Designing a nanobody against a Weissella FRG domain-containing protein

Target sequence: MIRKIKSLQDLYDINDEIMAAVDRANGLEVYYRGQRNSEWDIRPAISRIQKNKLIENEEYERALQKHPELFSQSQNHLGHLSVMQHYGIPTRLIDITEDILVALFFALDGQKENDNNRAMYWIIVPSSRVKTNNSDAIEIVTAMAALDDSDRKNLLTLAKQTLISTRRFNRQHVFKTKKHKSVHRLLHEVRKYVRNFEPEIVPSDLLTTYAVKANNIHQRLIAQSG

Starting nanobody sequence: QVQLVESGGGLVQPRGSLRLSCAASGFTSGILAMSWYRQAPGKEREMVSTILSIIGYTNYSDSVKGRFTISRDNAKNTVYLHMNSLKPEDTAVYYCNALYRRKEPWGQGTQVTVSS

The predicted pose of the binder on its target:
């Protein structure tokens, strides 16, 4: 659905309509995102930037090695990715906000280089997909950023196959397949920061976009496919 | 101009099933939600189920959860309520409602009666 916004009143009228629908359905959260160009997809920087063929784990490792002082206070994969995002290093994170005016500022910020439309997005997230930074699901999906492309692709493929097969959908199927070293590598990455991580990797977590709070003002989506 | 037409009501035995339909016409793009409400004699109208048009998210009142399913055919601009395991307390007039451009048009209702 595309609506033109010519005033703050238009913005608030549209928001009231969306919030009325969301409130009626119950169990949903609303976040906002502003973009300077309406033709841009909502994608993380690691997926958008094609010129250099960025490889996610290489960007992650490079950031940690070249700028260790920036990461002295971050304590897990999400923390490291959040620091990278703050400094403009490409990650799987997408900035979103609970404040419609902050999103409007980002949509309108920047000089007119082209006669392109600005865009405001309402991002509607089920409450079950809004997580804290300490949840098991977030530890798993952020650890994916530390895996090379081969392991990441293997895990996504296995997760999709597991969800298609009702007889074979089992939390143990992903963790306990002795044939799949990519699962062991993911568990190894998770255990770097959660020493006694015992939960099994749930296949649907690898295919789910979660919203997470990085601090009181900033929220982020964690993109799972590129 | 904007119209909602319910159909599919009727008399059904306990534990029976019924499918209600709500056809929407006269809308441009912009229906945000479609809902089923019901009103039993002498009672207030209550929400039964809602589906958000954009994301397909569904919600149900506790009294029907697990028994009723809401679905939408975007091509036909039609919403369905599949009612299973019907009980006498489900007897009511069922209304379709849409949330469209800050308006809440209503259908005229269809009677569902669950009796021996």
């Amino acid at each position: 659905m595309i609506r033109k916004i010519k005033s703050l009143q238009d913005l608030y009228d549209i928001n009231d309509e969306i919030m009325a629908a969301v409130d009626r359905a119950n169990g949903l959260e609303v976040y906002y995102r502003g973009q300077r160009n309406s033709e841009w997809d909502i994608r993380p920087a690691i997926s958008r930037i094609q010129k250099n063929k960025l490889i996610e784990n290489e960007e992650y490792e490079r950031a940690l090695q070249k700028h260790p002082e920036l990461f002295s206070q971050s304590q897990n994969h999400l923390g490291h990715l959040s620091v990278m995002q703050h400094y403009g290093i490409p990650t799987r994170l997408i900035d979103i906000t609970e404040d419609i005016l902050v999103a409007l500022f980002f949509a309108l910020d920047g000089q007119k280089e082209n006669d392109n439309n600005r865009a405001m997005y309402w991002i509607i997230v089920p409450s079950s997909r809004v997580k804290t930074n300490n949840s098991d699901a977030i530890e798993i999906v952020t650890a994916m950023a530390a895996l090379d492309d081969s392991d990441r692709k293997n895990l996504l493929t296995l997760a999709k196959q597991t969800l298609i097969s009702t007889r074979r959908f089992n939390r143990q199927h992903v963790f306990k397949t002795k044939k799949h070293k990519s699962v062991h590598r993911l568990l190894h990455e998770v255990r770097k920061y959660v020493r006694n991580f015992e939960p099994e990797i749930v296949p649907s977590d690898l295919l789910t976009t979660y919203a997470v709070k990085a601090n009181n003002i900033h929220q982020r989506l964690i993109a799972q496919s590129g | 101009q904007v119209q909602l037409v319910e159909s599919g009501g009727g008399l059904v035995q306990p534990r029976g099933s019924l499918r209600l339909s709500c056809a929407a016409s006269g809308f441009t793009s912009g229906i945000l939600a479609m809902s089923w409400y019901r009103q039993a004699p002498g009672k207030e109208r209550e929400m039964v189920s809602t589906i958000l048009s954009i994301i397909g998210y569904t919600n149900y009142s506790d009294s029907v959860k697990g028994r009723f399913t809401i679905s939408r055919d975007n091509a036909k601009n039609t919403v369905y309520l599949h009612m299973n395991s019907l009980k006498p307390e489900d007897t009511a007039v069922y209304y379709c409602n849409a949330l469209y451009r800050r308006k809440e048009p209503w259908g005229q209702g269809t009677q569902v009666t669950v009796s021996s």

The site on this FRG domain-containing protein centres on a helix bearing Glu17, Ala20, Ala21, Arg24 and Ala25, with Met1, Asn26, Leu28 and Ile124 nearby. The starting nanobody covers the alanines with nonpolar side chains from its binding loops, CDR1 to CDR3, and surrounds target Arg24 with polar ones.

All structures and binding outcomes here are predicted, and none is measured. Numbering runs sequentially along each chain, without an antibody scheme. Every change is made to the nanobody, and the parent sequence is the best design so far.

1. In CDR3, Leu99 rests on target Ala20 and Ala21, while Arg102 forms a salt bridge with target Asp16 and touches Glu17. What happens with Leu99Trp and Arg102Tyr? Result: The variant scores far below the parent sequence and has no reliable predicted pose. Crowding by tryptophan or loss of the positive charge could be responsible.

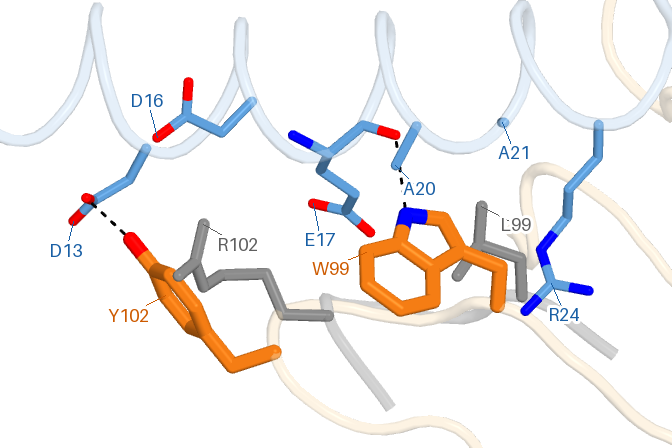
Leu99Trp and Arg102Tyr near target Asp16, Glu17, Ala20 and Ala21, with old side chains gray, new ones orange and target residues blue. Each close-up shows one of several predicted models, with close polar atoms joined by dashes; the text goes by what most predictions agree on, which may be fewer bonds.

2. Gly30 in CDR1 only grazes target Met1. How does Gly30Ala fare alongside Arg102Tyr, which again replaces the partner of target Asp16? Result: The pair is predicted to impair binding severely, and the nanobody cannot be placed with confidence. Suspicion falls on the shared tyrosine, which cannot form a salt bridge with this acidic patch, though it is not tested alone.

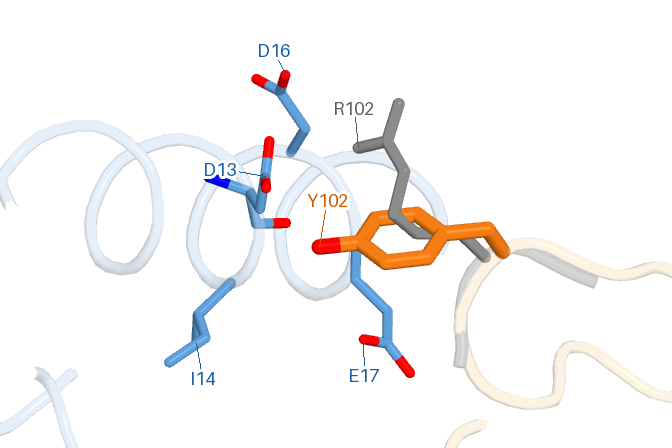
Arg102Tyr beside target Asp13, Asp16 and Glu17.

3. Leu32 in CDR1 lies against target Met1, Glu17 and Ala21, whereas Ile54 in CDR2 has no consistent contact. What do Leu32Val and Ile54Phe do? Result: This variant comes out ahead in the prediction and becomes the parent sequence. Val32 keeps the same partners, and Phe54 reaches target Ile124. Nanobody Leu99 also meets target Arg24, and the backbone of nanobody Arg101 hydrogen-bonds to target Glu17. Either added hydrophobic contact or closer seating around the smaller valine may explain the gain.

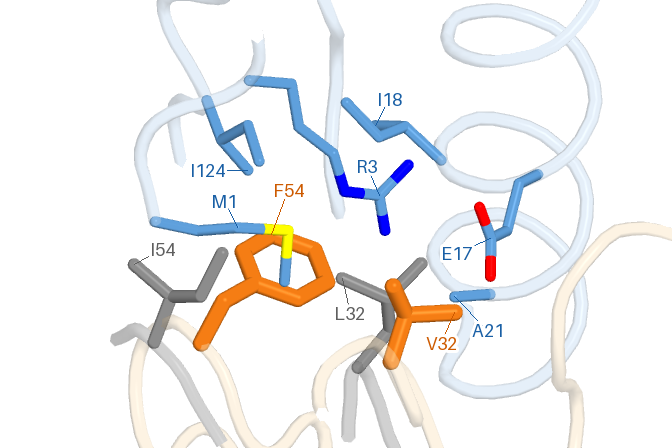
Leu32Val and Ile54Phe with target Met1, Glu17, Ala21 and Ile124.

4. Gly30 now brushes target Arg3 and Glu17, and Thr50 in CDR2 sits against target Arg24 and Ala25. Where do Gly30Asp and Thr50Ile lead? Result: The variant outperforms the parent sequence in silico, and both changes carry forward. Asp30 makes only faint contacts, while Ile50 keeps threonine's partners. Nanobody Asn59 gains a hydrogen bond to the target Asn26 backbone but stops packing against Ala25, and nanobody Ser35 loses its bond to target Arg24. Isoleucine plausibly suits the alanine methyl group and the arginine's hydrocarbon stem, though aspartate near target Arg3 could also contribute.

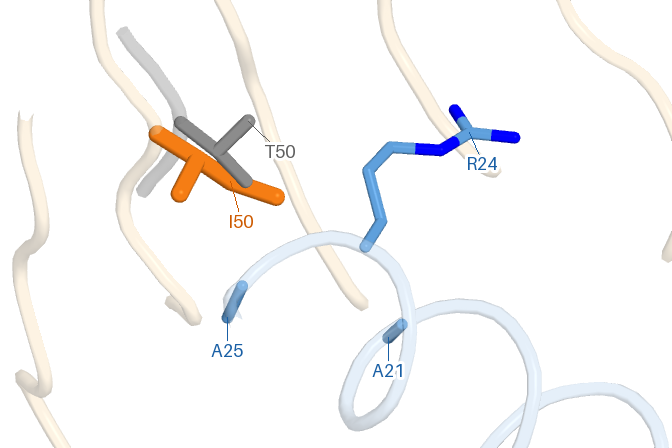
Thr50Ile next to target Ala21, Arg24 and Ala25.

5. Ile50 covers target Arg24 and Ala25, and Asn59 in CDR2 hydrogen-bonds to the target backbone at Ala25 and Asn26. What follows from Ile50Trp with Asn59Gly? Result: These changes are expected to hurt binding greatly. Trp50 retains only target Ala25, Gly59 makes no lasting contact, and nanobody Tyr57 loses its bond to target Asn26. Nanobody Ser35 and Arg102 regain their starting polar contacts, but these apparently cannot replace the grip on the target backbone.

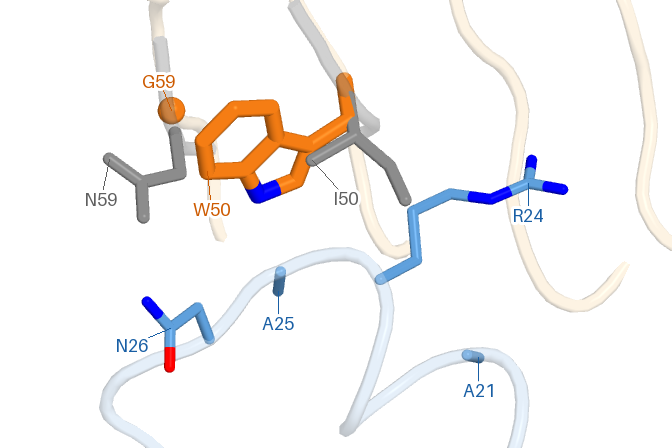
Ile50Trp and Asn59Gly with target Arg24, Ala25 and Asn26.

6. Val32 touches target Met1 and Glu17. Tyr57 in CDR2 lies across target Ala25 and Leu28 and hydrogen-bonds to the Asn26 backbone. How do Val32Ile and Tyr57Ile compare? Result: The variant comes out far behind in the prediction. Ile32 keeps only target Met1, and Ile57 only target Leu28. Losing tyrosine's broad ring and hydroxyl is a likely cause, although the change at 32 may share the blame.

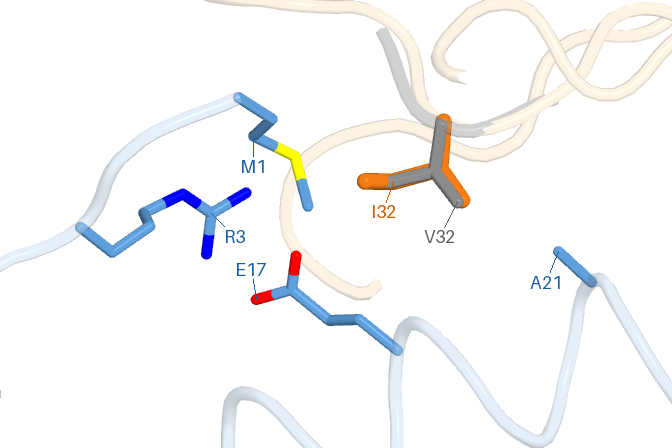
Val32Ile among target Met1, Arg3, Glu17 and Ala21.

7. Ile55 in CDR2 contacts target Ile124, and Leu99 in CDR3 covers target Ala20 and Ala21. What is the effect of Ile55Val and Leu99Ile? Result: Predicted binding is about level, so the parent sequence stays. Val55 still reaches target Ile124, and Ile99 adds target Arg24 to the alanines. Both positions seem to tolerate these similar aliphatic side chains.

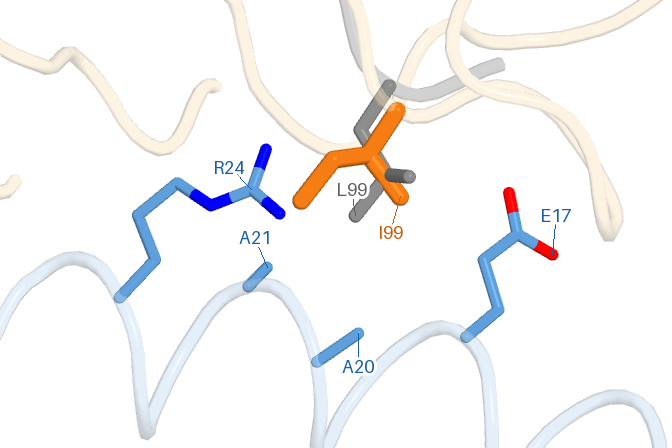
Leu99Ile facing target Ala20, Ala21 and Arg24.

8. In the current parent sequence, Arg102 pairs with target Asp13. What if Arg102Lys accompanies Ile55Val, at the contact with target Ile124? Result: The prediction is essentially unchanged, and neither change is kept. Both contacts persist, while nanobody Phe54 gains target Ile18 and Ala21 and nanobody Leu52 loses target Val22. Lysine appears able to supply the charge in arginine's place.

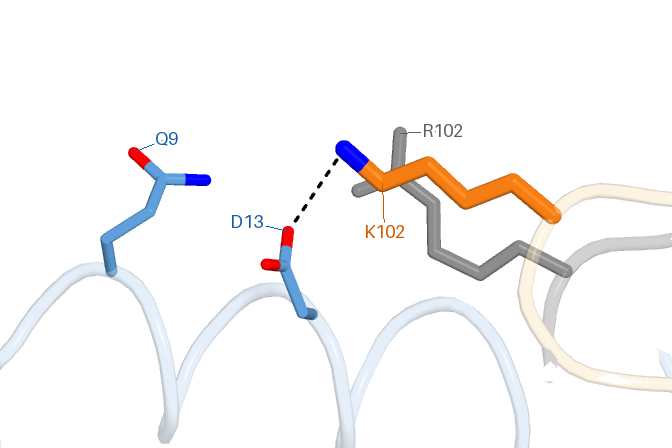
Arg102Lys near target Gln9 and Asp13.

9. Nanobody Asp30 skims target Met1, Arg3 and Glu17, the last also grazed by Tyr100 in CDR3. Nanobody Asn59 bonds to the target backbone, and Glu104 in CDR3 forms a salt bridge with target Arg24. What comes of Asp30Leu, Asn59Asp, Tyr100Phe and Glu104Val? Result: The variant underperforms badly in silico, with no dependable pose. Valine cannot form the salt bridge, and aspartate lacks asparagine's hydrogen-bond donor, so either loss might matter.

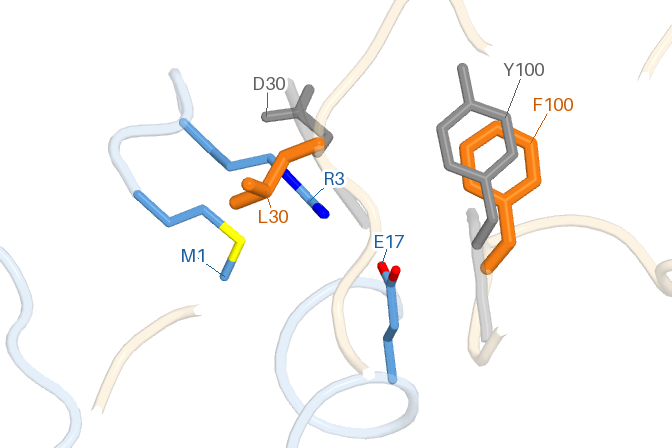
Asp30Leu and Tyr100Phe, overlaid on the parent's pose, near target Met1, Arg3 and Glu17.

10. Ala33 in CDR1 lightly touches target Ala21. Nanobody Ile50, Tyr57 and Leu99 together cover target Ala20, Ala21, Arg24, Ala25 and Leu28. How does the design respond to Ala33Val, Ile50Phe, Tyr57Leu and Leu99Val? Result: It scores far below the parent sequence, and no convincing complex emerges. An aromatic at 50 and removal of Tyr57 echo variants 5 and 6, but the causes cannot be separated.

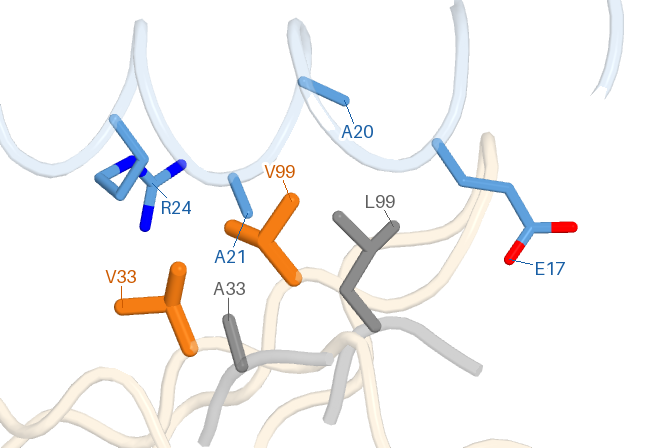
Leu99Val and Ala33Val with target Glu17, Ala20, Ala21 and Arg24.

11. Leu52 in CDR2 nestles against target Ala21, Val22 and Ala25, and nanobody Tyr57 against target Ala25 and Leu28. Nanobody Arg102 and Glu104 pair with target Asp13 and Arg24, respectively. What about Leu52Phe, Tyr57Glu, Arg102Glu and Glu104Tyr? Result: The set is predicted to impair binding sharply, leaving the pose uncertain. Neither original salt bridge is chemically possible, and the acidic target helix probably repels Glu102.

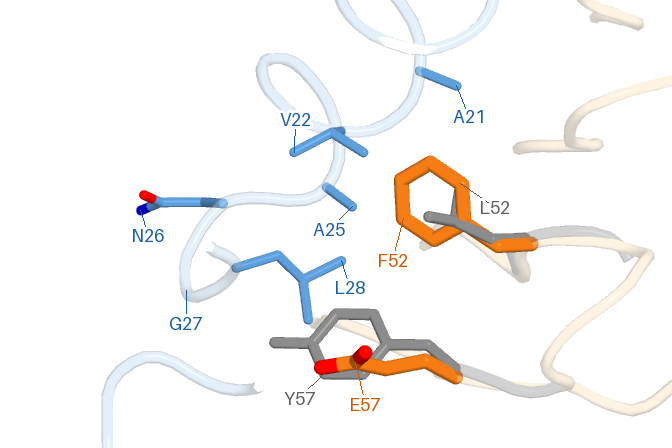
Leu52Phe and Tyr57Glu, overlaid on the parent's pose, beside target Ala21, Val22, Ala25 and Leu28.

12. In CDR2, Phe54 touches target Met1 and Ile124, while Gly56 has no regular partner. Nanobody Leu99 covers target Ala20 and Ala21, and nanobody Arg102 pairs with target Asp13. What do Phe54Ile, Gly56Pro, Leu99Ile and Arg102Lys produce? Result: The variant scores above the parent sequence and replaces it. Ile54 keeps both partners, so a ring seems unnecessary there. Ile99 adds target Arg24, Lys102 both pairs with and packs against target Asp13, and nanobody Ile55 gains target Leu28. Pro56 makes no steady contact but may stiffen the loop. The changes at 99 and 102 appeared earlier in level variants, which hints at a role for CDR2 or for the combination.

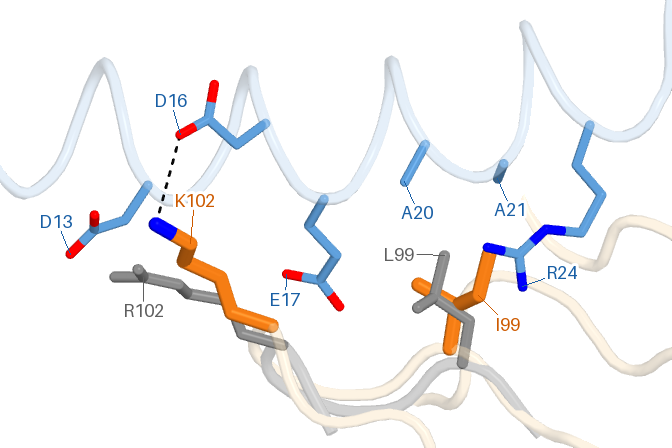
Leu99Ile and Arg102Lys along target Asp13, Ala20, Ala21 and Arg24.

13. Ser35 in CDR1 scarcely reaches target Arg24, which nanobody Ile50 contacts along with target Ala25. How do Ser35Asp and Ile50Thr fare? Result: Together they are expected to hurt binding. Asp35 forms a salt bridge with target Arg24, but nanobody Thr50 and framework Met47 no longer pack against that arginine. The new charge pair may not repay the lost nonpolar cover.

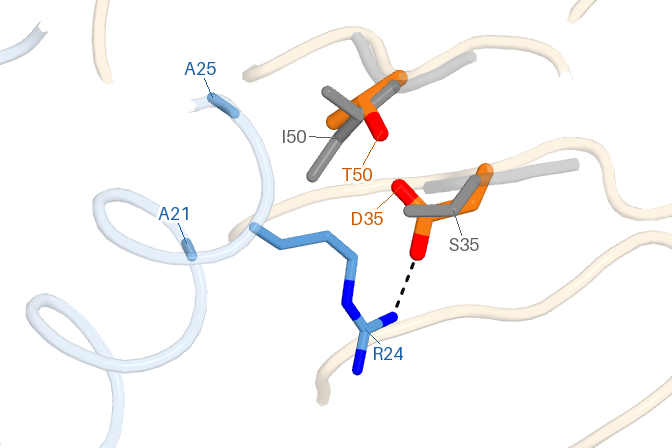
Ile50Thr and Ser35Asp around target Ala21, Arg24 and Ala25.

14. Nanobody Asp30 now rests on target Met1, and nanobody Ile50 remains against target Arg24 and Ala25. What happens with Asp30Trp and Ile50Leu? Result: The variant comes out behind in the prediction. Both positions keep their partners, and nanobody Tyr57 gains a hydrogen bond to the target Ala25 backbone, so the contacts do not explain the decline.

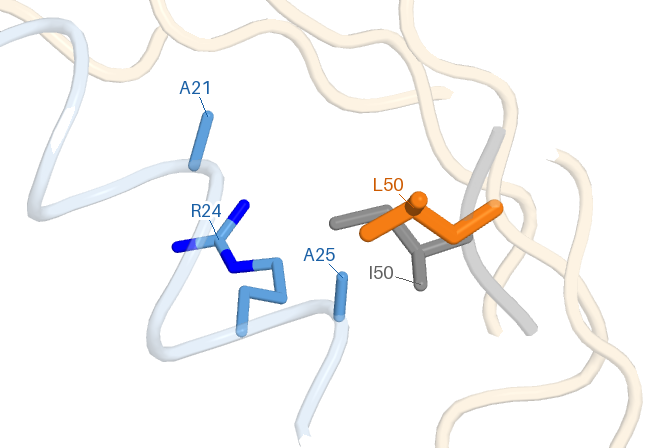
Ile50Leu beside target Ala21, Arg24 and Ala25.

The best design is variant 12, which far outperforms the start in silico. It carries Gly30Asp, Leu32Val, Thr50Ile, Gly56Pro, Leu99Ile and Arg102Lys, with position 54 back to isoleucine.

Final nanobody sequence: QVQLVESGGGLVQPRGSLRLSCAASGFTSDIVAMSWYRQAPGKEREMVSIILSIIPYTNYSDSVKGRFTISRDNAKNTVYLHMNSLKPEDTAVYYCNAIYRKKEPWGQGTQVTVSS

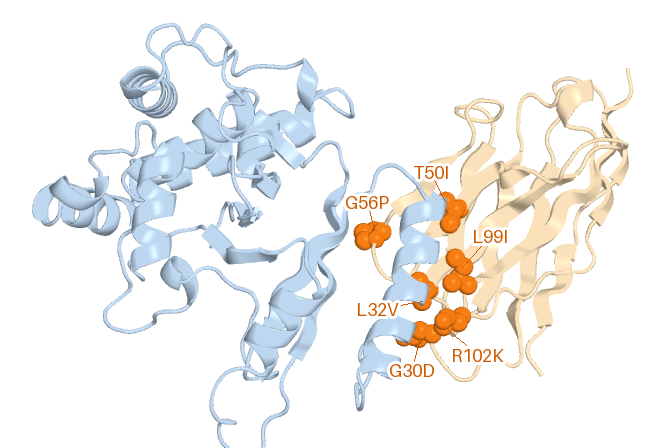
The final complex, with the target pale blue, the nanobody pale orange and side chains that differ from the start as orange spheres.

The predictions favor a binder that covers the target's helical alanines and the stem of Arg24 with medium-sized aliphatic side chains, here Ile50, Leu52 and Ile99. Nanobody Val32, Ile54 and Ile55 extend that cover over target Met1, Leu28 and Ile124. They also favor polar anchors: nanobody Tyr57 and Asn59 bonding to the target backbone around Asn26, lysine or arginine at 102 facing target Asp13, and nanobody Tyr37, Asn97 and Glu104 engaging target Arg24.

Because the changes always come in groups, the cautions are inferences. The predictions disfavor variants that put aromatic bulk at 50 or 99, replace Tyr57 or Asn59, or remove the charge at 102 or 104. They also suggest keeping the nonpolar packing around target Arg24 rather than trading it for another salt bridge.